# Fitting an antibody to a charged surface on a transposase

An arginine-rich surface poses an awkward chemical problem. Each arginine ends in a positive group that is costly to strip of water, yet it also offers a hydrocarbon stem and a flat face for packing. The site considered here, on a transposase from Acetobacteraceae, mixes arginines with acidic and nonpolar residues across helices and loops, and a binder must accommodate them all.

The target sequence, which may be one domain of the protein, is: MGHNYAKPLTSGQKMERLLGRIPPSWHVVMERLAGDAMWRALAHAPGQNGAWSDPHPDPADALEDSWRRNRTVAV

The starting binder, an antibody Fv, is: VH: QVQLVQSGAEVKKPGASVKVSCKAFGYTFTSYVLHWVRQAPGQGLEWVGYIKPSSGRTWYAQKFQGRVTMTRDTSISTAYMELSRLRSDDTAVYYCARELEASVGIYALGYWGQGTMVTVSS VL: DIQMTQSPSSVSASVGDRVTIACRASQSVKSELNWYQQRPGKAPQLLIYAASDLHSGVPSRFSGSGSGTDFTLTINSLQPEDFATYYCQQQYFSPETFGGGTKLEIK

Structure prediction before any mutation:
């Protein structure tokens, strides 16, 4: 498990791993931005606002960016 | 093969700023998240923040918000951490460290720089 | 922030001993727990990630176990080079936080 650091994962492999880690109760939104083939993502717990990702050409990287930001302890 | 080489020790007065560099070798610099971690003399490890070198996007520990700036220059595979309005309790060894894997949800710090001692004294 | 509590803060043991070091998180961090070794005067080095997975090149005498809030690092057959301070770190919540460390002294 997780010994693939000599070879980059494909976007599909990254997405699969992320979707397996994000709690099923979380809301996930993916948005394709017009004009430059970029993506934004928002992953957040129910009842939380959460921060959108920065734009990313790889949708999996956008999703991971939002998920990492929003995995904070609720204040 | 992976190597992170940091700039040399710094001595600063309170109120000054310091900028520490971390040059990466042996891997694709923009593919991995870099963290900064500090260690005061005789103390434990304290996370300062991280930077994504591909985008320059950063995330800082709340304690350092407003005083730390992390940047990078992808043309020379180098990351920087600047800490401003220094005080004596900022005296520490500052490490850069790379995540073990690229974008796979394993964020363990697999590779570390040698550390940069920053001393803040009157 | 998630508090990570290590115990004991220091331990003395002999070469050949089995040593265990505990790490407790203030909330469940699932299995997203890493262990680092720091020898005197050196940068930390990754030992274990994902609670129990050994990093490349780490001797098999090191093992990690646990999930949720309670984690253990075990060193079987302690060697002289294992004299170091050991840190746990959770990566489930942001900010990622370290335990206070456990200093292992060889008698």

All structures and binding changes here come from computational modelling, and none is measured. Numbering is sequential along each chain and follows no antibody scheme. Binder residues are labelled heavy or light, and all other numbered residues belong to the target.

## The heavy CDR3 loop

The first variant changes S to D at heavy position 103 and is predicted to bind about as well as the start. The serine only grazes target L9, K14 and E64, whereas the aspartate rests against L9 and forms a salt bridge with R17. Elsewhere, light E96 switches from R68 to R71, and light E32 loses its bridge to R71. The new charge pair may only repay the cost of this rearrangement and of shedding water. The start remains the best design so far.

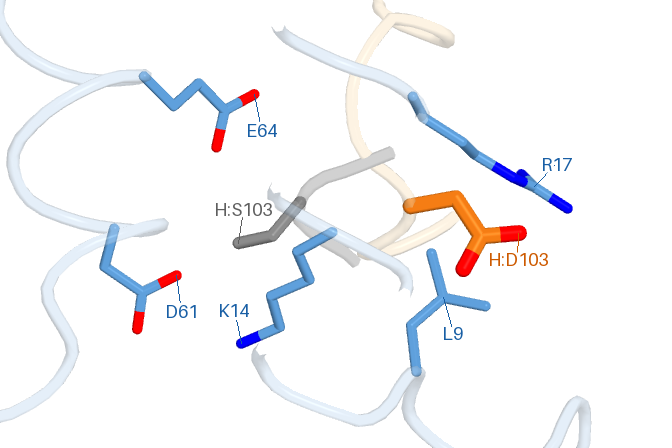
S to D at heavy position 103, with the old side chain in gray, the new one in orange, and target L9, K14, R17, D61 and E64 in blue. The close-ups each come from a single predicted structure, whose polar contacts are dashed; a bond that most other predictions lack is treated as absent in the text.

## Light CDR3 and the target's C-terminal tail

Benchmarked against the start, F to Q at light position 93 ranks far lower for predicted binding. The phenylalanine lies against target V73, a simple hydrophobic pairing. With glutamine, the model cannot place the binder reliably, so there are no new contacts to interpret. A polar amide is probably a poor partner for that valine.

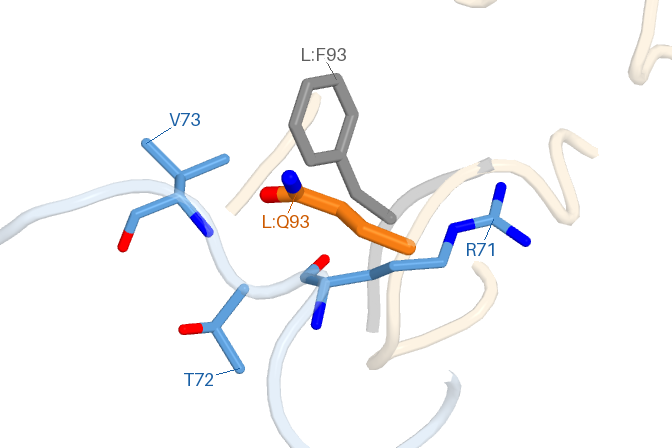
F to Q at light position 93, with the variant laid onto the earlier design's pose beside target R71, T72 and V73.

Changing Y to V at light position 92 signals a loss of predicted affinity. The tyrosine leans on target R71 and hydrogen-bonds to it through its own backbone, while the valine variant has no dependable binding geometry. Valine is short and branches at the beta carbon, next to the main chain, which may limit its reach or distort the loop.

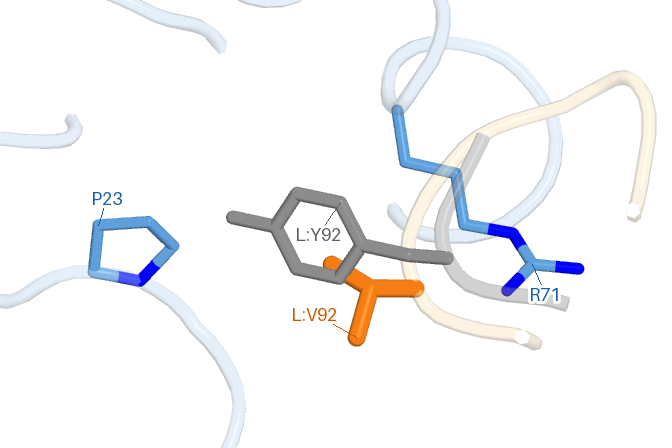
Y to V at light position 92, with target P23 and R71.

In the prediction, F to V at light position 93 makes binding little different. Valine gives up the contact with V73 and only brushes R71, and the binder shifts. Heavy Y107 now meets R71, light K30 bonds to the G20 backbone and light E32 settles against R21, while salt bridges to D65, R68 and R71 disappear. A smaller nonpolar residue seems tolerable, perhaps because the new contacts compensate. Phenylalanine stays.

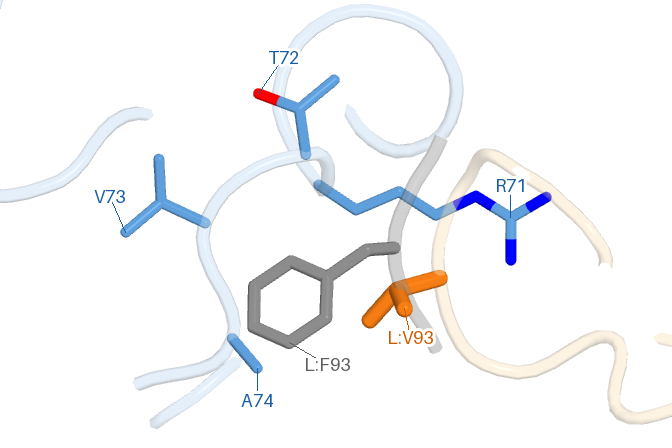
F to V at light position 93, with target R71, T72, V73 and A74.

With F to D at light position 93, modelled binding worsens sharply. The ring that covers V73 is gone, and no trustworthy pose emerges. An acid might look attractive so near R71, but the immediate partner of this position is nonpolar. Together with glutamine and valine, the result suggests that hydrophobic character matters more here than size.

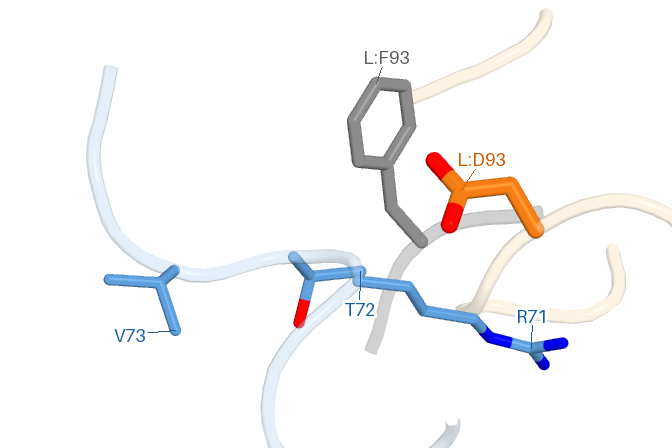
F to D at light position 93, with target R71, T72 and V73.

## Heavy-chain loops against the helices

The computed outcome of V to Y at heavy position 33 is a large gain in binding. Valine in this CDR1 position scarcely reaches target R68, while tyrosine lies against it. An aromatic ring suits arginine because it offers a broad surface and can attract the positive charge.

The neighbours adjust too: heavy W59 meets T72 and heavy Y107 engages R21, although heavy Y50 and light E96 let go of R68 and light E32 lets go of R71. Better coverage of R68 is a likely source of the gain. This variant becomes the best design so far.

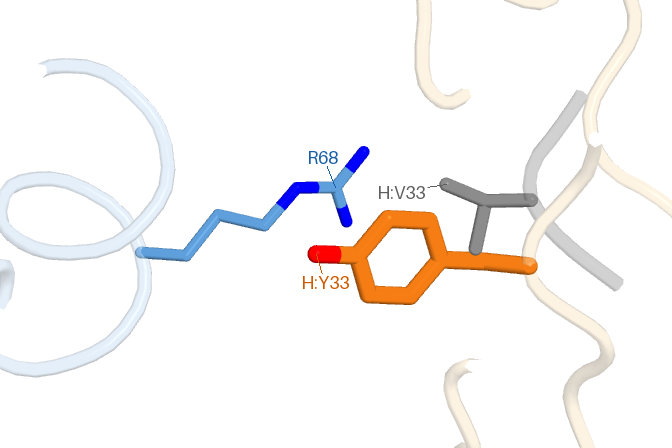
V to Y at heavy position 33, with target R68.

Built on that design, the variant with V to L at heavy position 104 is expected to be an about equally effective binder. Valine sits among the helical residues K14, L18 and E64, whereas leucine reaches the loop residues Y5 and L9. Trading one patch for another apparently brings no net benefit, and valine is kept.

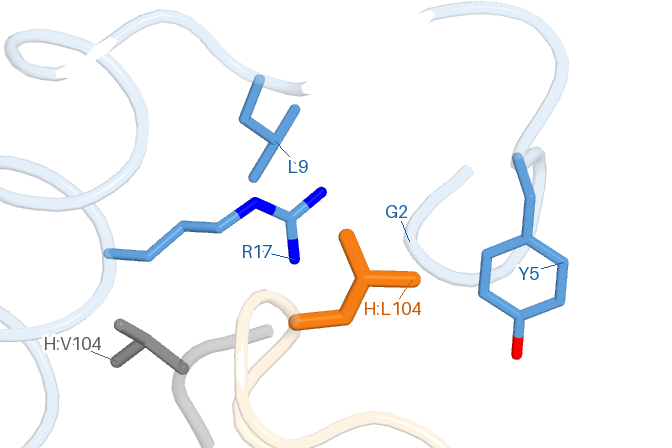
V to L at heavy position 104, with the old binder laid onto the new pose beside target G2, Y5, L9 and R17.

## Light CDR3 around target R71

Set against the best design so far, which now carries heavy Y33, F to Q at light position 93 ranks far lower in predicted binding. Phenylalanine still covers V73 in the parent, and glutamine again leaves the binder's placement uncertain. The improved heavy chain does not seem to make up for a polar residue here.

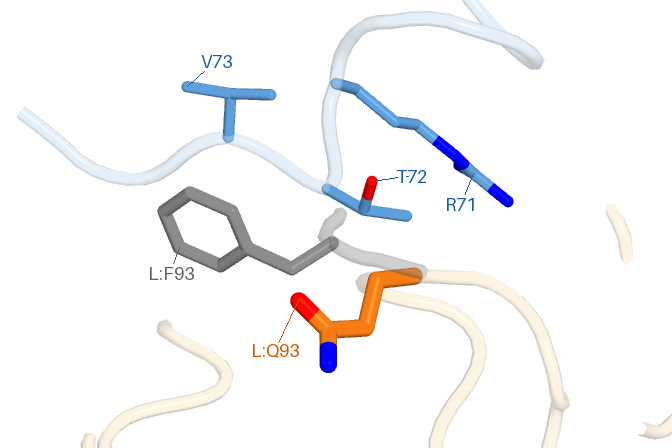
F to Q at light position 93, with target R71, T72 and V73.

For S to I at light position 94, the model points to an affinity gain. Both residues touch R71 and share a backbone-to-backbone hydrogen bond with it, but isoleucine extends the packing to T72. Heavy W59 also gains a hydrogen bond to the R69 backbone. The larger nonpolar side chain probably fills space that serine leaves open while preserving the main-chain pairing. This change is carried forward alongside heavy Y33.

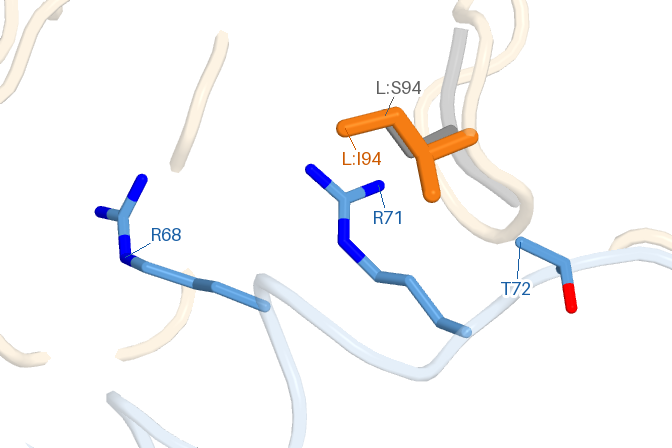
S to I at light position 94, with target R68, R71 and T72.

As predicted by the model, Q to I at light position 91 would make binding weaker. Either residue hydrogen-bonds to R71 through its backbone, and elsewhere the backbone of heavy G105 switches from E64 to R21. These contacts do not clearly explain the loss. Glutamine, which is retained, may simply suit the polar surroundings better.

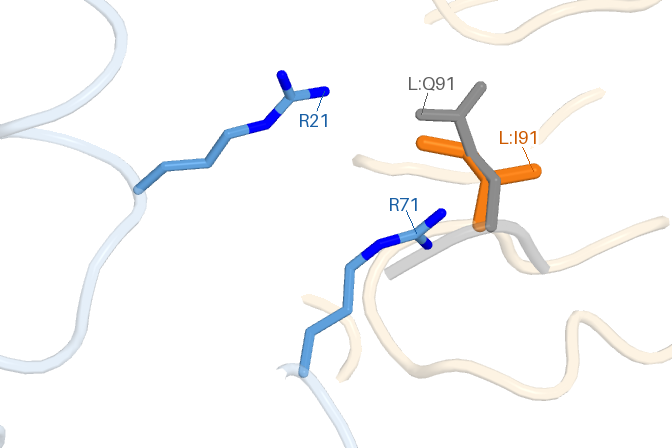
Q to I at light position 91, with target R21 and R71.

When the change is Y to I at light position 92, predicted binding worsens. In the best design so far, the tyrosine bonds to the R21 backbone and rests on W67. Isoleucine keeps W67 and makes a backbone bond to R71, but loses the bond to R21. Heavy Y50 gains contact with R71, while heavy K52 releases D54 and heavy W59 releases R69. Like valine, isoleucine is beta-branched, which strengthens the suspicion that this shape fits poorly here.

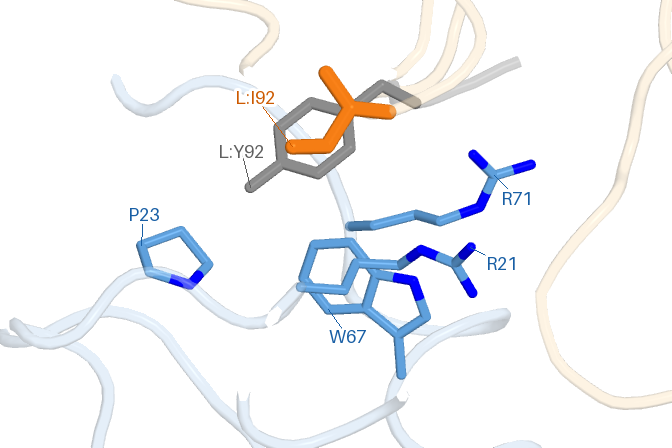
Y to I at light position 92, with target R21, P23, W67 and R71.

## Heavy CDR2 and the acidic patch

The modelled result of K to N at heavy position 52 is a loss of binding. Lysine forms salt bridges with target D54 and D65 and a hydrogen bond with H56. The shorter, neutral asparagine makes no lasting contact with the target. Reach and positive charge both plausibly help at this acidic patch, although one substitution cannot separate them. Lysine stays.

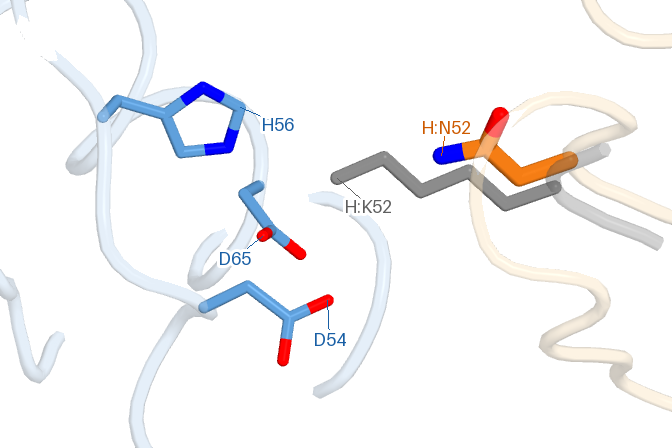
K to N at heavy position 52, with target D54, H56 and D65.

## The loops around target W67 to V73

As a variant of the best design so far, F to W at light position 93 is predicted to bind about equally well. Tryptophan keeps the contacts with T72 and V73 and adds R71. Across the interface, however, heavy K52 loses its salt bridges, which may offset the extra packing. The position evidently has room for a larger hydrophobic ring, but the change is not kept.

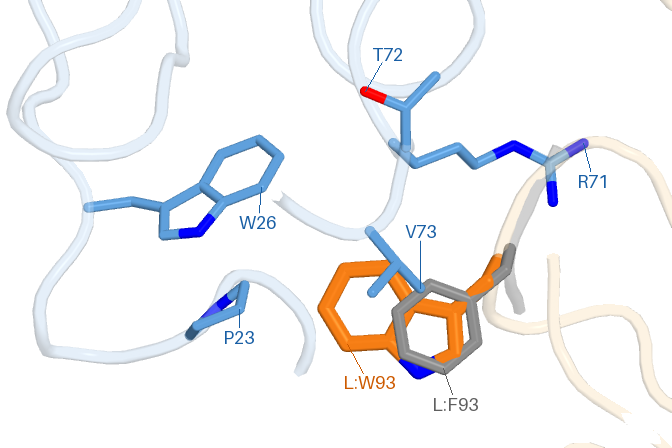
F to W at light position 93, with target P23, W26, R71, T72 and V73.

Compared with the same parent, I to W at light position 94 ranks far lower for computed binding. Tryptophan preserves the backbone bond and packing with R71 but loses T72. The heavy chain also gives up links to D54, E64 and R69. The rigid ring is probably too bulky for the space that isoleucine fills, disturbing contacts well beyond its own.

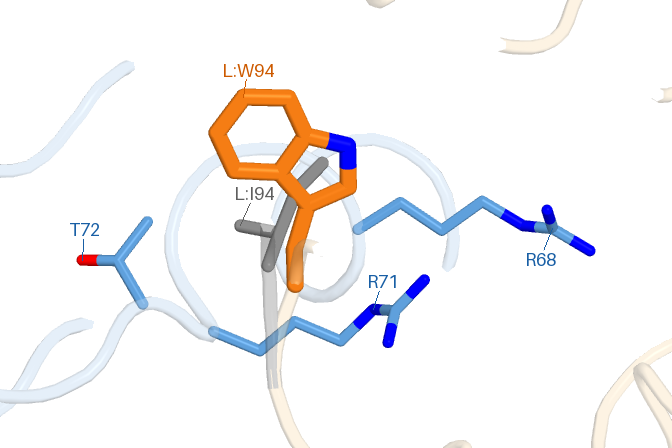
I to W at light position 94, with target R68, R71 and T72.

For Y to L at light position 92, the model indicates little effect on affinity. Leucine loses the hydrogen bond to the R21 backbone but lies against both R21 and W67, and its own backbone bonds to R71. Heavy E101 gains a salt bridge with R17.

The contacts lost elsewhere match those lost with isoleucine, so they do not account for the difference between the isomers. Leucine branches farther from the backbone, which may let it reach R21 and sit more comfortably in the loop. Tyrosine remains in place.

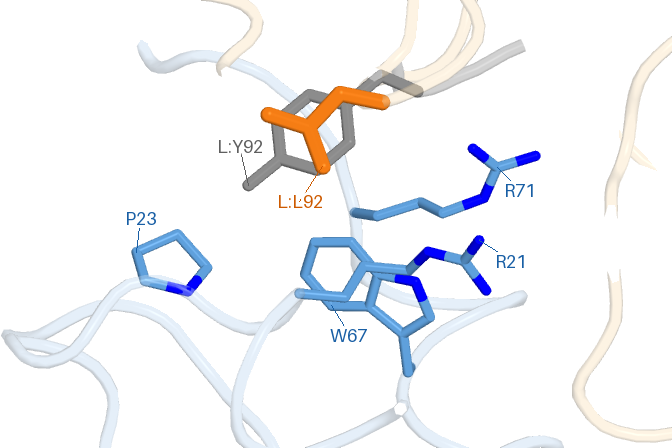
Y to L at light position 92, with target R21, P23, W67 and R71.

According to the prediction, Y to W at heavy position 33 makes binding stronger. Tyrosine at this stage contacts R68 and hydrogen-bonds to D65. Tryptophan gives up that bond and spreads across both R68 and R69. Heavy Y50 gains a hydrogen bond to R71 and heavy R57 bonds to the W52 backbone, though heavy K52 comes close to the like charge of R69.

The progression from valine through tyrosine to tryptophan suggests that aromatic area over the arginines is what counts. Heavy W33 joins light I94 in the best design so far.

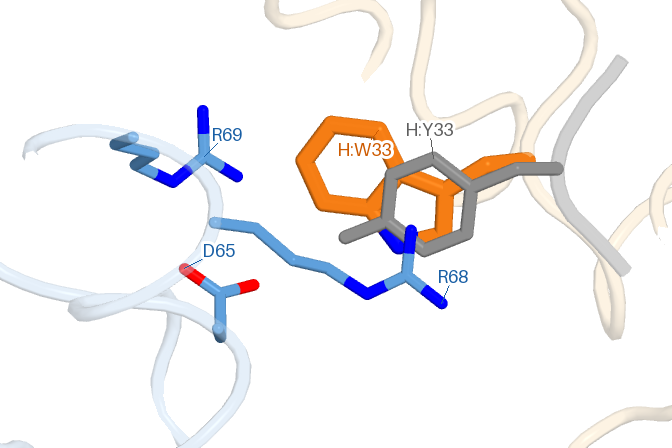
Y to W at heavy position 33, with target D65, R68 and R69.

With I to S at light position 94, a return to the starting residue, predicted binding falls steeply. Isoleucine now touches R69, R71 and T72, whereas serine keeps only the backbone bond to R71. Heavy W33 also loses R69, heavy Y50 loses the R68 backbone and heavy K52 loses D54. The isoleucine appears to help seat the heavy chain as well as its own loop, and it is retained.

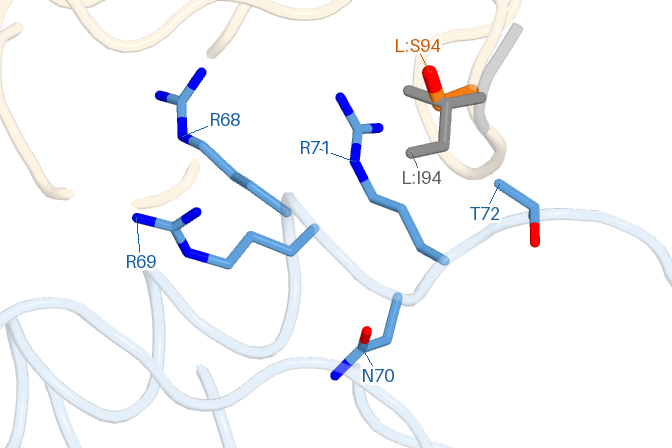
I to S at light position 94, with target R68, R69, N70, R71 and T72.

The expected outcome of E to R at light position 96 is a large loss of binding. Glutamate forms a salt bridge with R71, and with arginine the model finds no convincing arrangement of the complex. Earlier variants lose a salt bridge from this glutamate without suffering overall, so the likelier problem is placing a long, positive side chain beside R68 and R71. Glutamate stays.

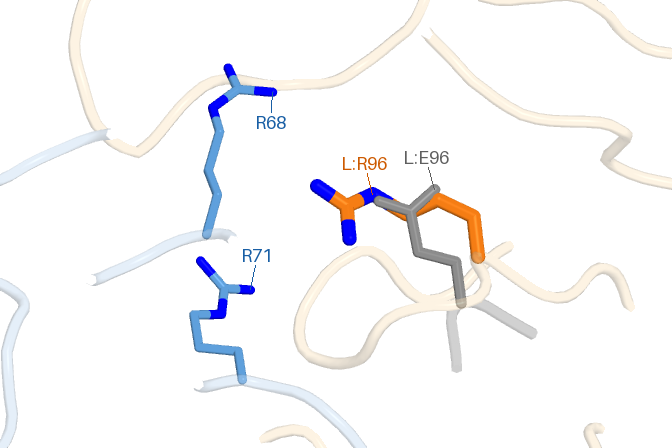
E to R at light position 96, with target R68 and R71.

## The whole interface

The best design overall carries V to W at heavy position 33 and S to I at light position 94. It is predicted to bind far better than the start, and its interface is modelled with confidence.

Its sequence is: VH: QVQLVQSGAEVKKPGASVKVSCKAFGYTFTSYWLHWVRQAPGQGLEWVGYIKPSSGRTWYAQKFQGRVTMTRDTSISTAYMELSRLRSDDTAVYYCARELEASVGIYALGYWGQGTMVTVSS VL: DIQMTQSPSSVSASVGDRVTIACRASQSVKSELNWYQQRPGKAPQLLIYAASDLHSGVPSRFSGSGSGTDFTLTINSLQPEDFATYYCQQQYFIPETFGGGTKLEIK

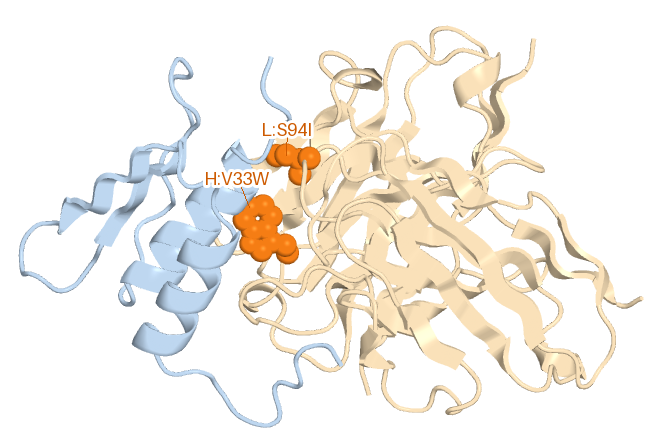
The whole final complex, with the target in pale blue, the binder in pale orange and the side chains that differ from the start as orange spheres.

Against this target, the predictions favor close packing along R68 to V73. Heavy position 33 does best with a broad aromatic ring over R68 and R69. Light position 94 favors a medium-sized nonpolar residue beside R71 and T72, with serine apparently too small and tryptophan too large. Light position 93 accepts hydrophobic residues of varied size, while light position 92 accepts tyrosine or leucine near R21 and W67.

Around that packing, the predictions favor keeping lysine at heavy position 52 for the acidic patch, glutamate at light position 96 for the arginines, and glutamine at light position 91. Heavy E99, heavy Y107 and light E32 also engage the arginines, though no variant tests them. The choices to avoid are polar or acidic residues at light position 93, beta-branched residues at light position 92 and positive charge at light position 96. An added salt bridge or a larger side chain is not enough by itself, and the predicted gains come where the new shape fits the target surface beside it.